The target is the mini-circle protein from Actinomycetes, possibly a single domain of it: MNATTESQALTGERAELVALLERHRGFLLQTAQGLTESQARTASTVSALTIASLLKHVADTEEQWFRFALEGASAFTAVYTDDVDWDAVATEGESNGGDWSDSEWTDTRFVLADHETLEFLRARIEQVAGRTEEILRTADLDVVHDLPVAPWFEPGAAWSVRRVALHMLAEISQHSGHADIIREAIDGARTMG

The starting design is a 63-residue minibinder with three helices: QKELSETVKDLLMEFIYVRRQYNRGKYDEETKEEMKELLKELFKEGITKKEVKAIVQFKKLMQ

A model of the two together, with the target as the first chain:
């Protein structure tokens, strides 16, 4: 069925994308069910990854990619701005030594603030998911945006809104697998059995 | 849209690699000095600190 109803119900490809994202987001959320805050922040394997850090990463990544789906590459400039203390950046702009702060040398992608509890992270994932569904319900999946210039892309590389959704499905699925092993190492619980 | 020269691409990929090693090596000073030298070379090529930070942040969204 390729037509939408007058009630604007999700059908066809849009419905499949939303359903798959929801299913795999659900698997990820299941890995956190019943954990204490201390357990969620435990690096239980040889990796530094934790359940809480993966929840944070997935939410942040999904939000940014779907901003890109709406706005194109300028969304990444806005995210960079939103993630940086502009007062600190302005002060650094006075330094010509090329000297980065210790935090700039460190990969902070998985660093958790005290307020980023499991309750907060679940709510954030749900908020981002609602925005994603709204976008996928209405956006033209065939719209293409140029990707930011980066050394790992061919010049002129571009992604469609559809490609963004598929990328996020891959991201969520991969990280759910990581979370499953991390959770099993904590207390033996597994998403798939 | 800005295109990256092959020299800049190579420097950026080397910087990203060395930064990963720095983070795995628990912040040793020798690796930090390598990153500083690569940044100096990038600045000579006209790439700003802000642009390097943006590329590094974008890499996070690919993983």
């Amino acid at each position: 069925m390729n037509a939408t109803t007058e009630s604007q119900a999700l059908t066809g490809e849009r419905a499949e994308l939303v359903a798959l994202l929801e299913r795999h987001r659900g698997f990820l959320l299941q890995t956190a069910q019943g954990l204490t805050e201390s357990q969620a922040r435990t690096a239980s394997t040889v990796s530094a990854l934790t359940i809480a850090s993966l929840l944070k990463h997935v939410a942040d990544t999904e939000e940014q990619w779907f901003r890109f789906a709406l706005e194109g590459a300028s969304a990444f400039t806005a995210v960079y701005t939103d993630d940086v203390d502009w007062d600190a950046v302005a002060t650094e702009g006075e330094s010509n030594g090329g000297d980065w702060s210790d935090s700039e040398w460190t990969d902070t992608r998985f660093v958790l603030a005290d307020h980023e509890t499991l309750e907060f992270l679940r709510a954030r994932i749900e908020q981002v998911a609602g925005r994603t569904e709204e976008i996928l319900r209405t956006a033209d999946l065939d719209v293409v945006h140029d990707l930011p210039v980066a050394p790992w892309f061919e010049p002129g590389a571009a992604w469609s809104v559809r490609r963004v959704a598929l990328h996020m499905l891959a991201e969520i699925s991969q990280h759910s697998g990581h979370a499953d092993i991390i959770r099993e190492a904590i207390d033996g619980a597994r998403t798939m059995g | 849209q800005k295109e990256l020269s092959e020299t800049v691409k190579d420097l950026l990929m080397e910087f990203i690699y060395v930064r990963r090693q720095y983070n795995r090596g628990k912040y040793d000073e020798e690796t930090k000095e390598e990153m500083k030298e690569l940044l100096k070379e990038l600045f000579k090529e006209g790439i700003t600190k802000k642009e390097v930070k943006a590329i590094v942040q974008f890499k996070k969204l690919m993983q």

The site is rich in aromatic residues. Target W65, F76, W152 and F153 surround the end of binder helix 3, beside a target loop running through P151. Target W100 and W105 form a second patch, flanked by acidic D102 and E104.

All structures and binding effects here are computed, and only experiments could confirm them. Each variant places mutations in the template, the best binder so far.

## Variant 1: L12M+M62H

Binder L12 rests on target P151, while M62, ending helix 3, sits among target W65, W152, F153 and W159. This variant is predicted to bind far worse, and the template stays. No reliable bound structure emerges. Polar histidine may suit the aromatic pocket poorly, but L12M could also contribute.

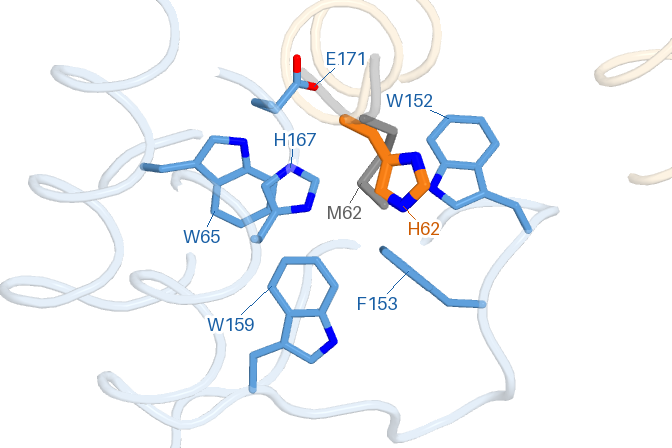
M62H near target W65, W152, F153 and W159, with the old side chain gray, the new one orange and target residues blue. Each close-up shows one of several predicted models, with close polar atoms joined by dashes; the text goes by what most predictions agree on, which may be fewer bonds.

## Variant 2: L4A+Y27R

Both positions lie in binder loops: L4 covers target V149, A150 and P151, and Y27 grazes target T106. The predicted call is reduced binding, so both mutations are dropped. Neither new residue holds a steady contact. Losing leucine's nonpolar surface is the likelier cause.

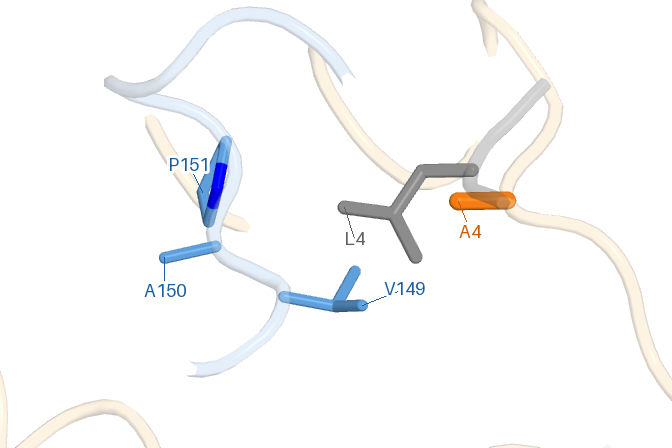
L4A beside target V149, A150 and P151.

## Variant 3: Y22W

Y22, in binder helix 1, leans on target W105. With Y22W in place, modelled binding is stronger, and this becomes the template. The tryptophan keeps target W105 and adds W100 and D102, so its larger ring probably covers the patch more fully.

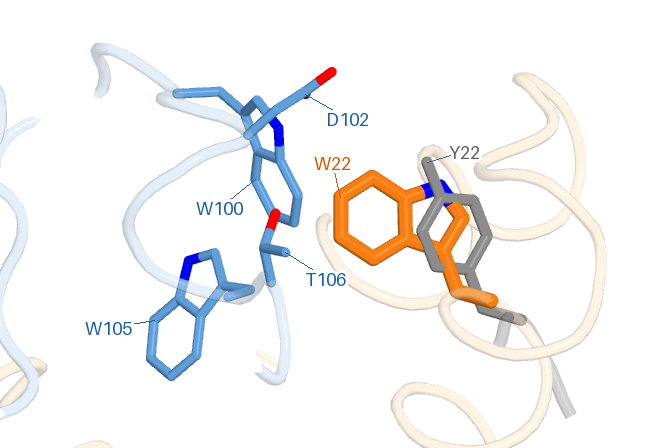
Y22W with target W100, D102 and W105.

## Variant 4: K59W

K59, in binder helix 3, lies against target W152. Predicted binding strength stays about level, and the mutation is not kept. Tryptophan meets the same partner, apparently adding little over lysine's long carbon chain, while binder Q57 loses target Y80.

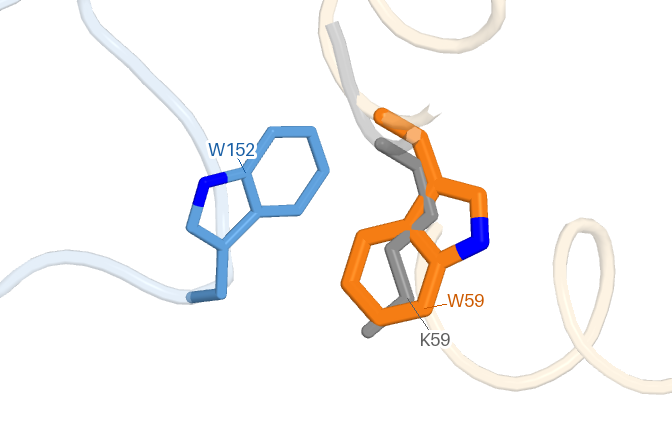
K59W beside target W152.

## Variant 5: R19N+K49Y+K53V+A54I

Binder R19, in helix 1, touches target D107 and hydrogen-bonds to the W105 backbone. In helix 3, K49 and K53 form salt bridges with target E104, and A54 grazes target Y80. These mutations should leave binding about the same, so the template stands.

N19 keeps the backbone bond. Y49 hydrogen-bonds to target E104 and W105 and reaches W86, V53 meets target Y80 and W105, and I54 meets target A73, T77 and P148. The new contacts may offset the lost salt bridges.

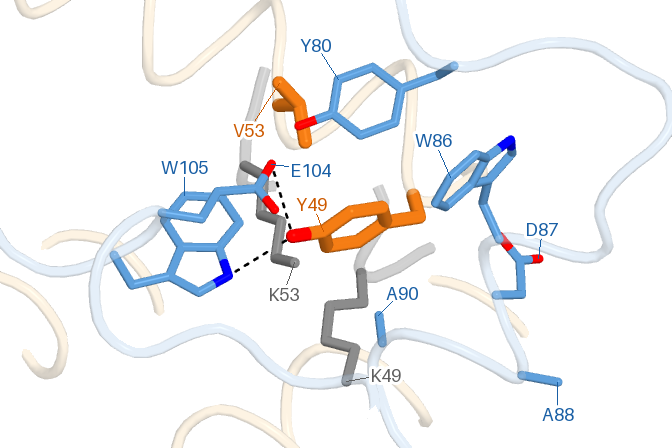
K49Y+K53V among target Y80, W86, E104 and W105.

## Variant 6: K53L

Binder K53 lies along target E104 and W105, pairing its charge with E104. Computed engagement of the target wanes, and lysine stays. Leucine touches both residues but cannot form the salt bridge, and binder W22, Y27 and M35 also lose contacts. The charge pair probably helps, with its loss perhaps masked by the other mutations in variant 5.

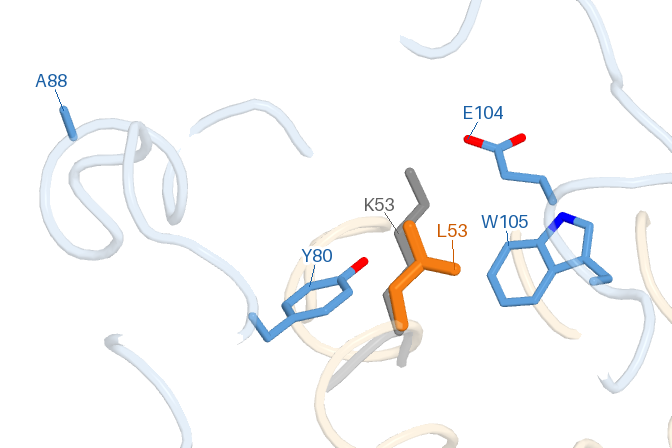
K53L near target E104 and W105.

## Variant 7: A54M+V56W

In binder helix 3, A54 and V56 only brush target Y80 and W105, respectively. The variant is predicted to bind worse and is set aside. M54 reaches target T77, but W56 merely skims target D107 and R109. Binder R19 loses its bond to target W105, and binder N23 and Y27 leave target T106, suggesting that the added bulk displaces neighbouring contacts.

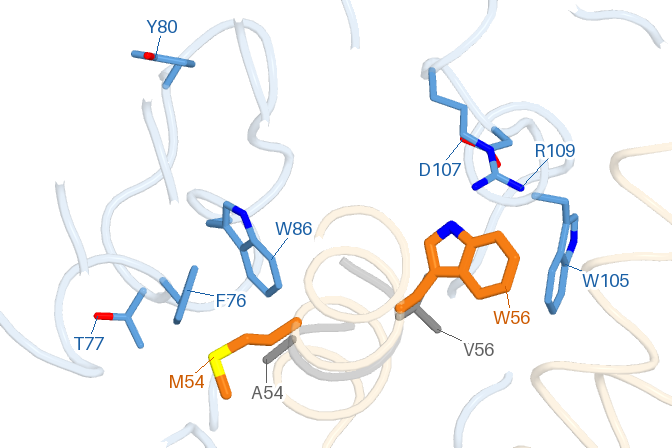
A54M+V56W with target T77, Y80, W105, D107 and R109.

## Variant 8: F15E+F43Y+V52I+Q57A

Binder F15 (helix 1) and V52 (helix 3) both press on target W105. F43 (helix 2) touches target N96, and Q57 (helix 3) touches target Y80. The prediction is sharply reduced binding, and nothing carries forward.

E15 has no stable partner, I52 shifts to target W100, and A57 stays on target Y80. Y43 gains hydrogen bonds to target G98 and W100. Stripping nonpolar cover from target W105 plausibly outweighs those bonds, though no mutation is isolated.

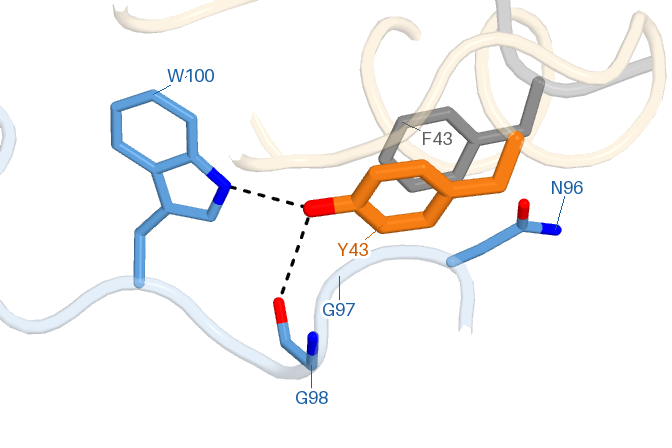
F43Y beside target N96, G97, G98 and W100.

## Variant 9: E3D+K60R

E3, in the binder's opening loop, touches target P155. K60, in helix 3, contacts target R109 and forms a salt bridge with target D83. With both mutations in place, expected binding is about that of the template, which stays. D3 keeps its contact, while R60 loses the bridge and puts its positive charge near target R109. The contacts do not explain why this costs so little.

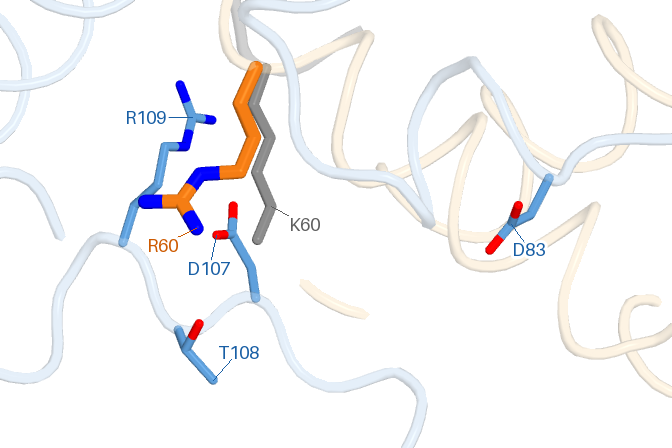
K60R near target D83 and R109.

## Variant 10: K40V+A54F

Binder K40, in helix 2, has no regular partner, and A54 hardly reaches target Y80. Predicted binding strength grows, making this the template. V40 meets target S95, F54 settles against target F76 and P148, and binder K49 gains target W86. Phenylalanine may fill this ring-lined space better than isoleucine or methionine, but each comes with other mutations, so credit is uncertain.

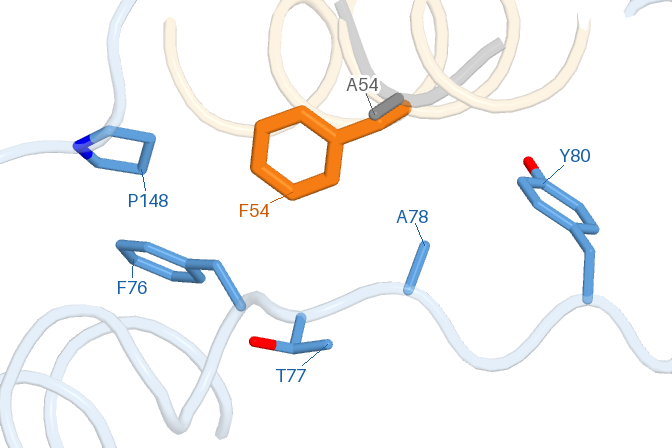
A54F among target F76, Y80 and P148.

## Variant 11: K9R+K53L+K59W+L61E

Binder K9, in helix 1, touches target P151, K53 pairs with target E104, and K59 lies on target W152. L61, in helix 3, nestles among target T61, Q64, W65 and F76. Adding these mutations should make little difference to binding, and the template is unchanged.

R9 hydrogen-bonds to the target backbone at P151 and F153. L53 loses the salt bridge but gains target W86, and W59 stays on target W152. E61 retains the backbone bonds and most packing while hydrogen-bonding to target T61 and Y80. Gains and losses may cancel.

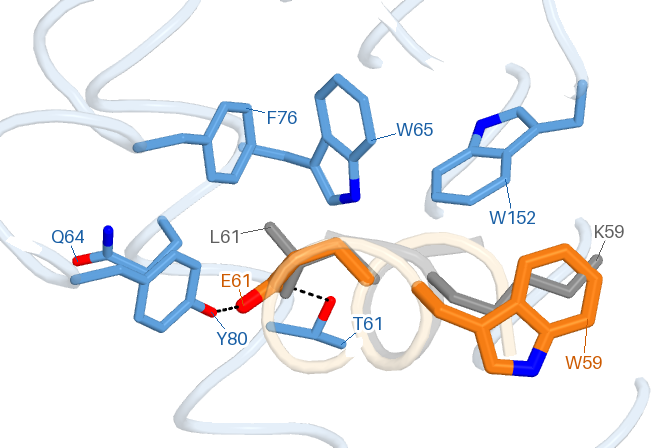
L61E+K59W with target T61, W65, F76, Y80 and W152.

## Variant 12: V52M+F58W

Binder V52 rests on target W105, and F58, also in helix 3, is enclosed by target W65, F76, P148, A150, W152 and F153. Modelled engagement falls steeply, so the template stays. M52 moves to target W100, while W58 trades target A150 for L147. The larger ring may crowd the pocket, although position 52 also leaves target W105 in variant 8, and either change could be responsible.

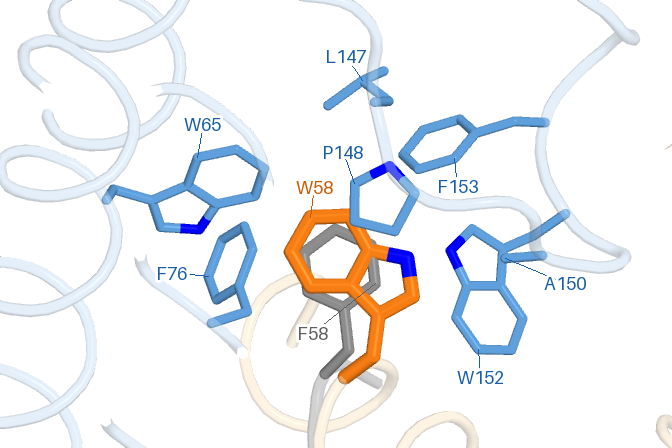
F58W among target W65, F76, L147, W152 and F153.

## Variant 13: I16V

I16, in binder helix 1, makes only glancing contact with target W152. The variant is predicted to bind worse, and isoleucine stays. Valine loses that contact, and binder F58 loses target A150. Isoleucine's extra carbon may support the packing around it.

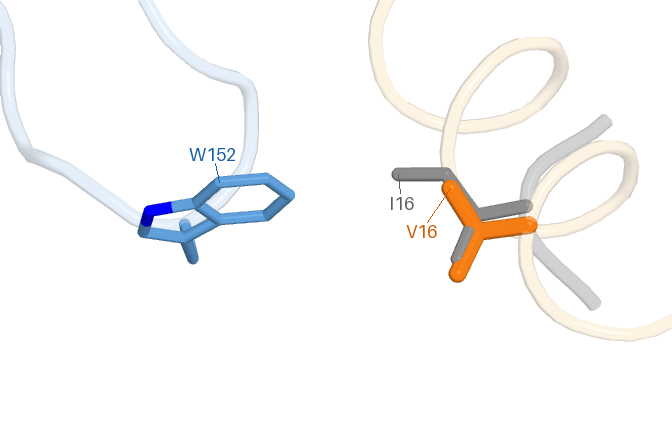
I16V beside target W152.

## Variant 14: Q1M+K9R+K50S+K59W

Binder Q1 has no lasting contact, and K50, early in helix 3, skims target D83. K9 and K59 touch target P151 and W152, respectively. The predicted call is enhanced binding, and all the mutations enter the template.

M1 reaches target V149, R9 again bonds to the target backbone at P151 and F153, and the small S50 fits against target V84 and V89. Binder M13 and I16 join W59 on target W152. Fuller coverage of this target loop may explain the gain. K59W alone is neutral in variant 4, which points to the other mutations or their combination.

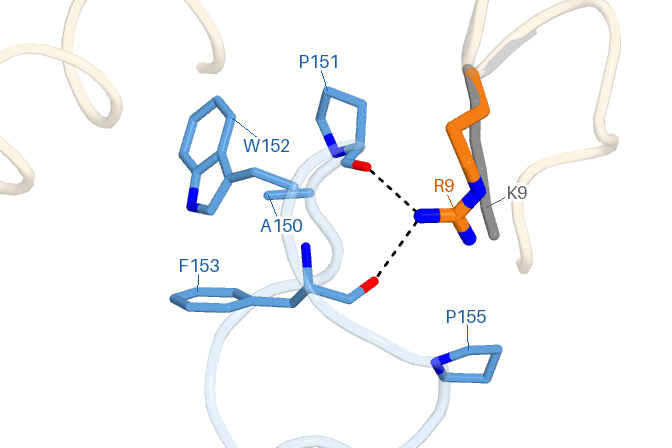
K9R beside target P151, W152 and F153.

## Variant 15: K60W

Binder K60 lies against target R109. With K60W in place, computed binding is weaker, and the mutation is dropped. Tryptophan adds target H57, D60 and F110, but binder M13 loses target W152, and binder R19 loses contacts with target W105 and T106. Accommodating the ring seems to cost more elsewhere than it gains locally.

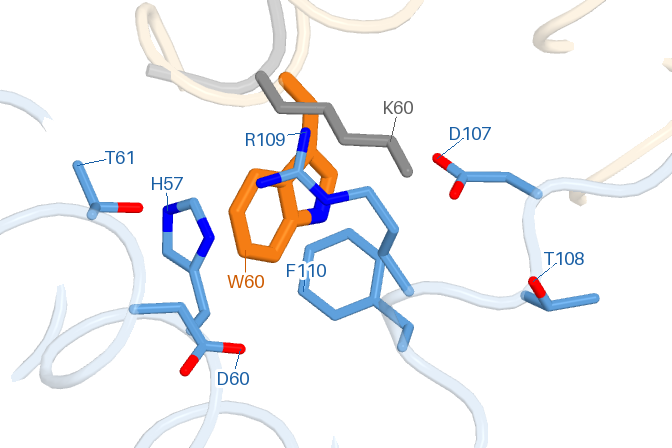
K60W among target H57, D60, R109 and F110.

## Variant 16: F43D+K49Q+L61Q+M62Y

Binder F43 covers target G93 and N96, K49 pairs with target E104, and L61 and M62 occupy the pocket around target W65. Predicted binding strength shrinks drastically, and the template stays. The binder cannot be placed with confidence, so its contacts are unknown. Lost nonpolar packing and a lost charge pair may both matter. As in variant 1, replacing M62 is a suspect, but it is never changed alone.

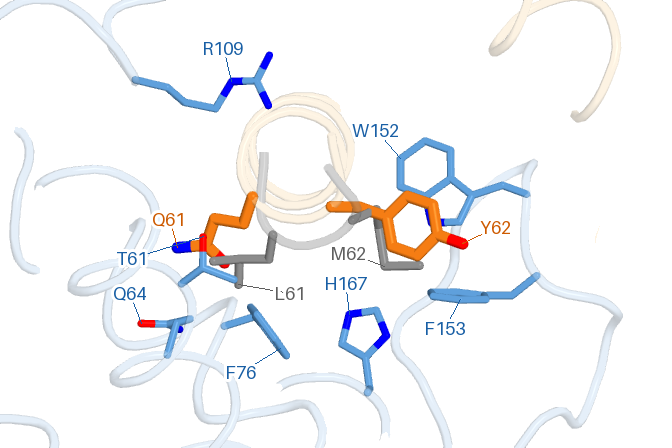
M62Y+L61Q with target T61, F76, W152 and F153.

## What the target wants

The best design is variant 14, carrying Q1M+K9R+Y22W+K40V+K50S+A54F+K59W. It is predicted to bind far better than the start, with a confidently modelled interface.

Its sequence is: MKELSETVRDLLMEFIYVRRQWNRGKYDEETKEEMKELLVELFKEGITKSEVKFIVQFWKLMQ

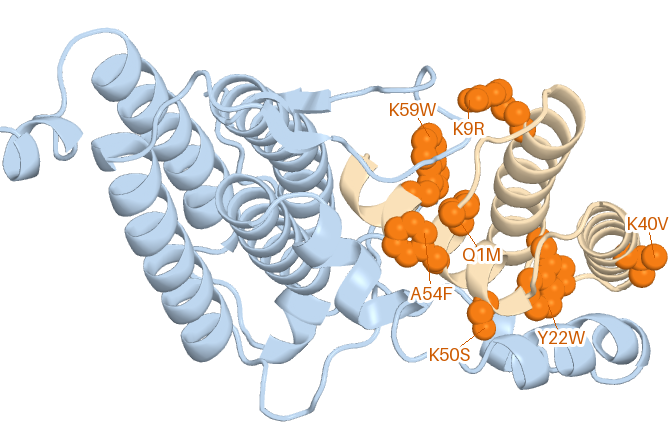
The final complex, with the target pale blue, the binder pale orange and side chains that differ from the start as orange spheres.

The predictions favor a nonpolar helix 3, with binder F54, F58, L61 and M62 filling the region around target W65, F76 and W152. Position 61 tolerates glutamate in one combination. Along the target loop from V149 to F153, they favor nonpolar binder L4 and I16, and possibly R9 for its hydrogen bonds to the backbone.

At target W100 and W105, binder W22 is the only gain traced to a single mutation. The favored designs back it with aromatic F15, compact V52 and a positive K53 facing target E104.

The predictions argue against shortening binder I16, removing the K53 charge without compensation, or putting tryptophan at 60. On the weaker evidence of combined mutations, they also disfavor trimming L4, charging position 15, enlarging V52, placing tryptophan at 56 or 58, and replacing M62 with a polar ring. Added bulk appears to help where it extends a patch while leaving established contacts intact.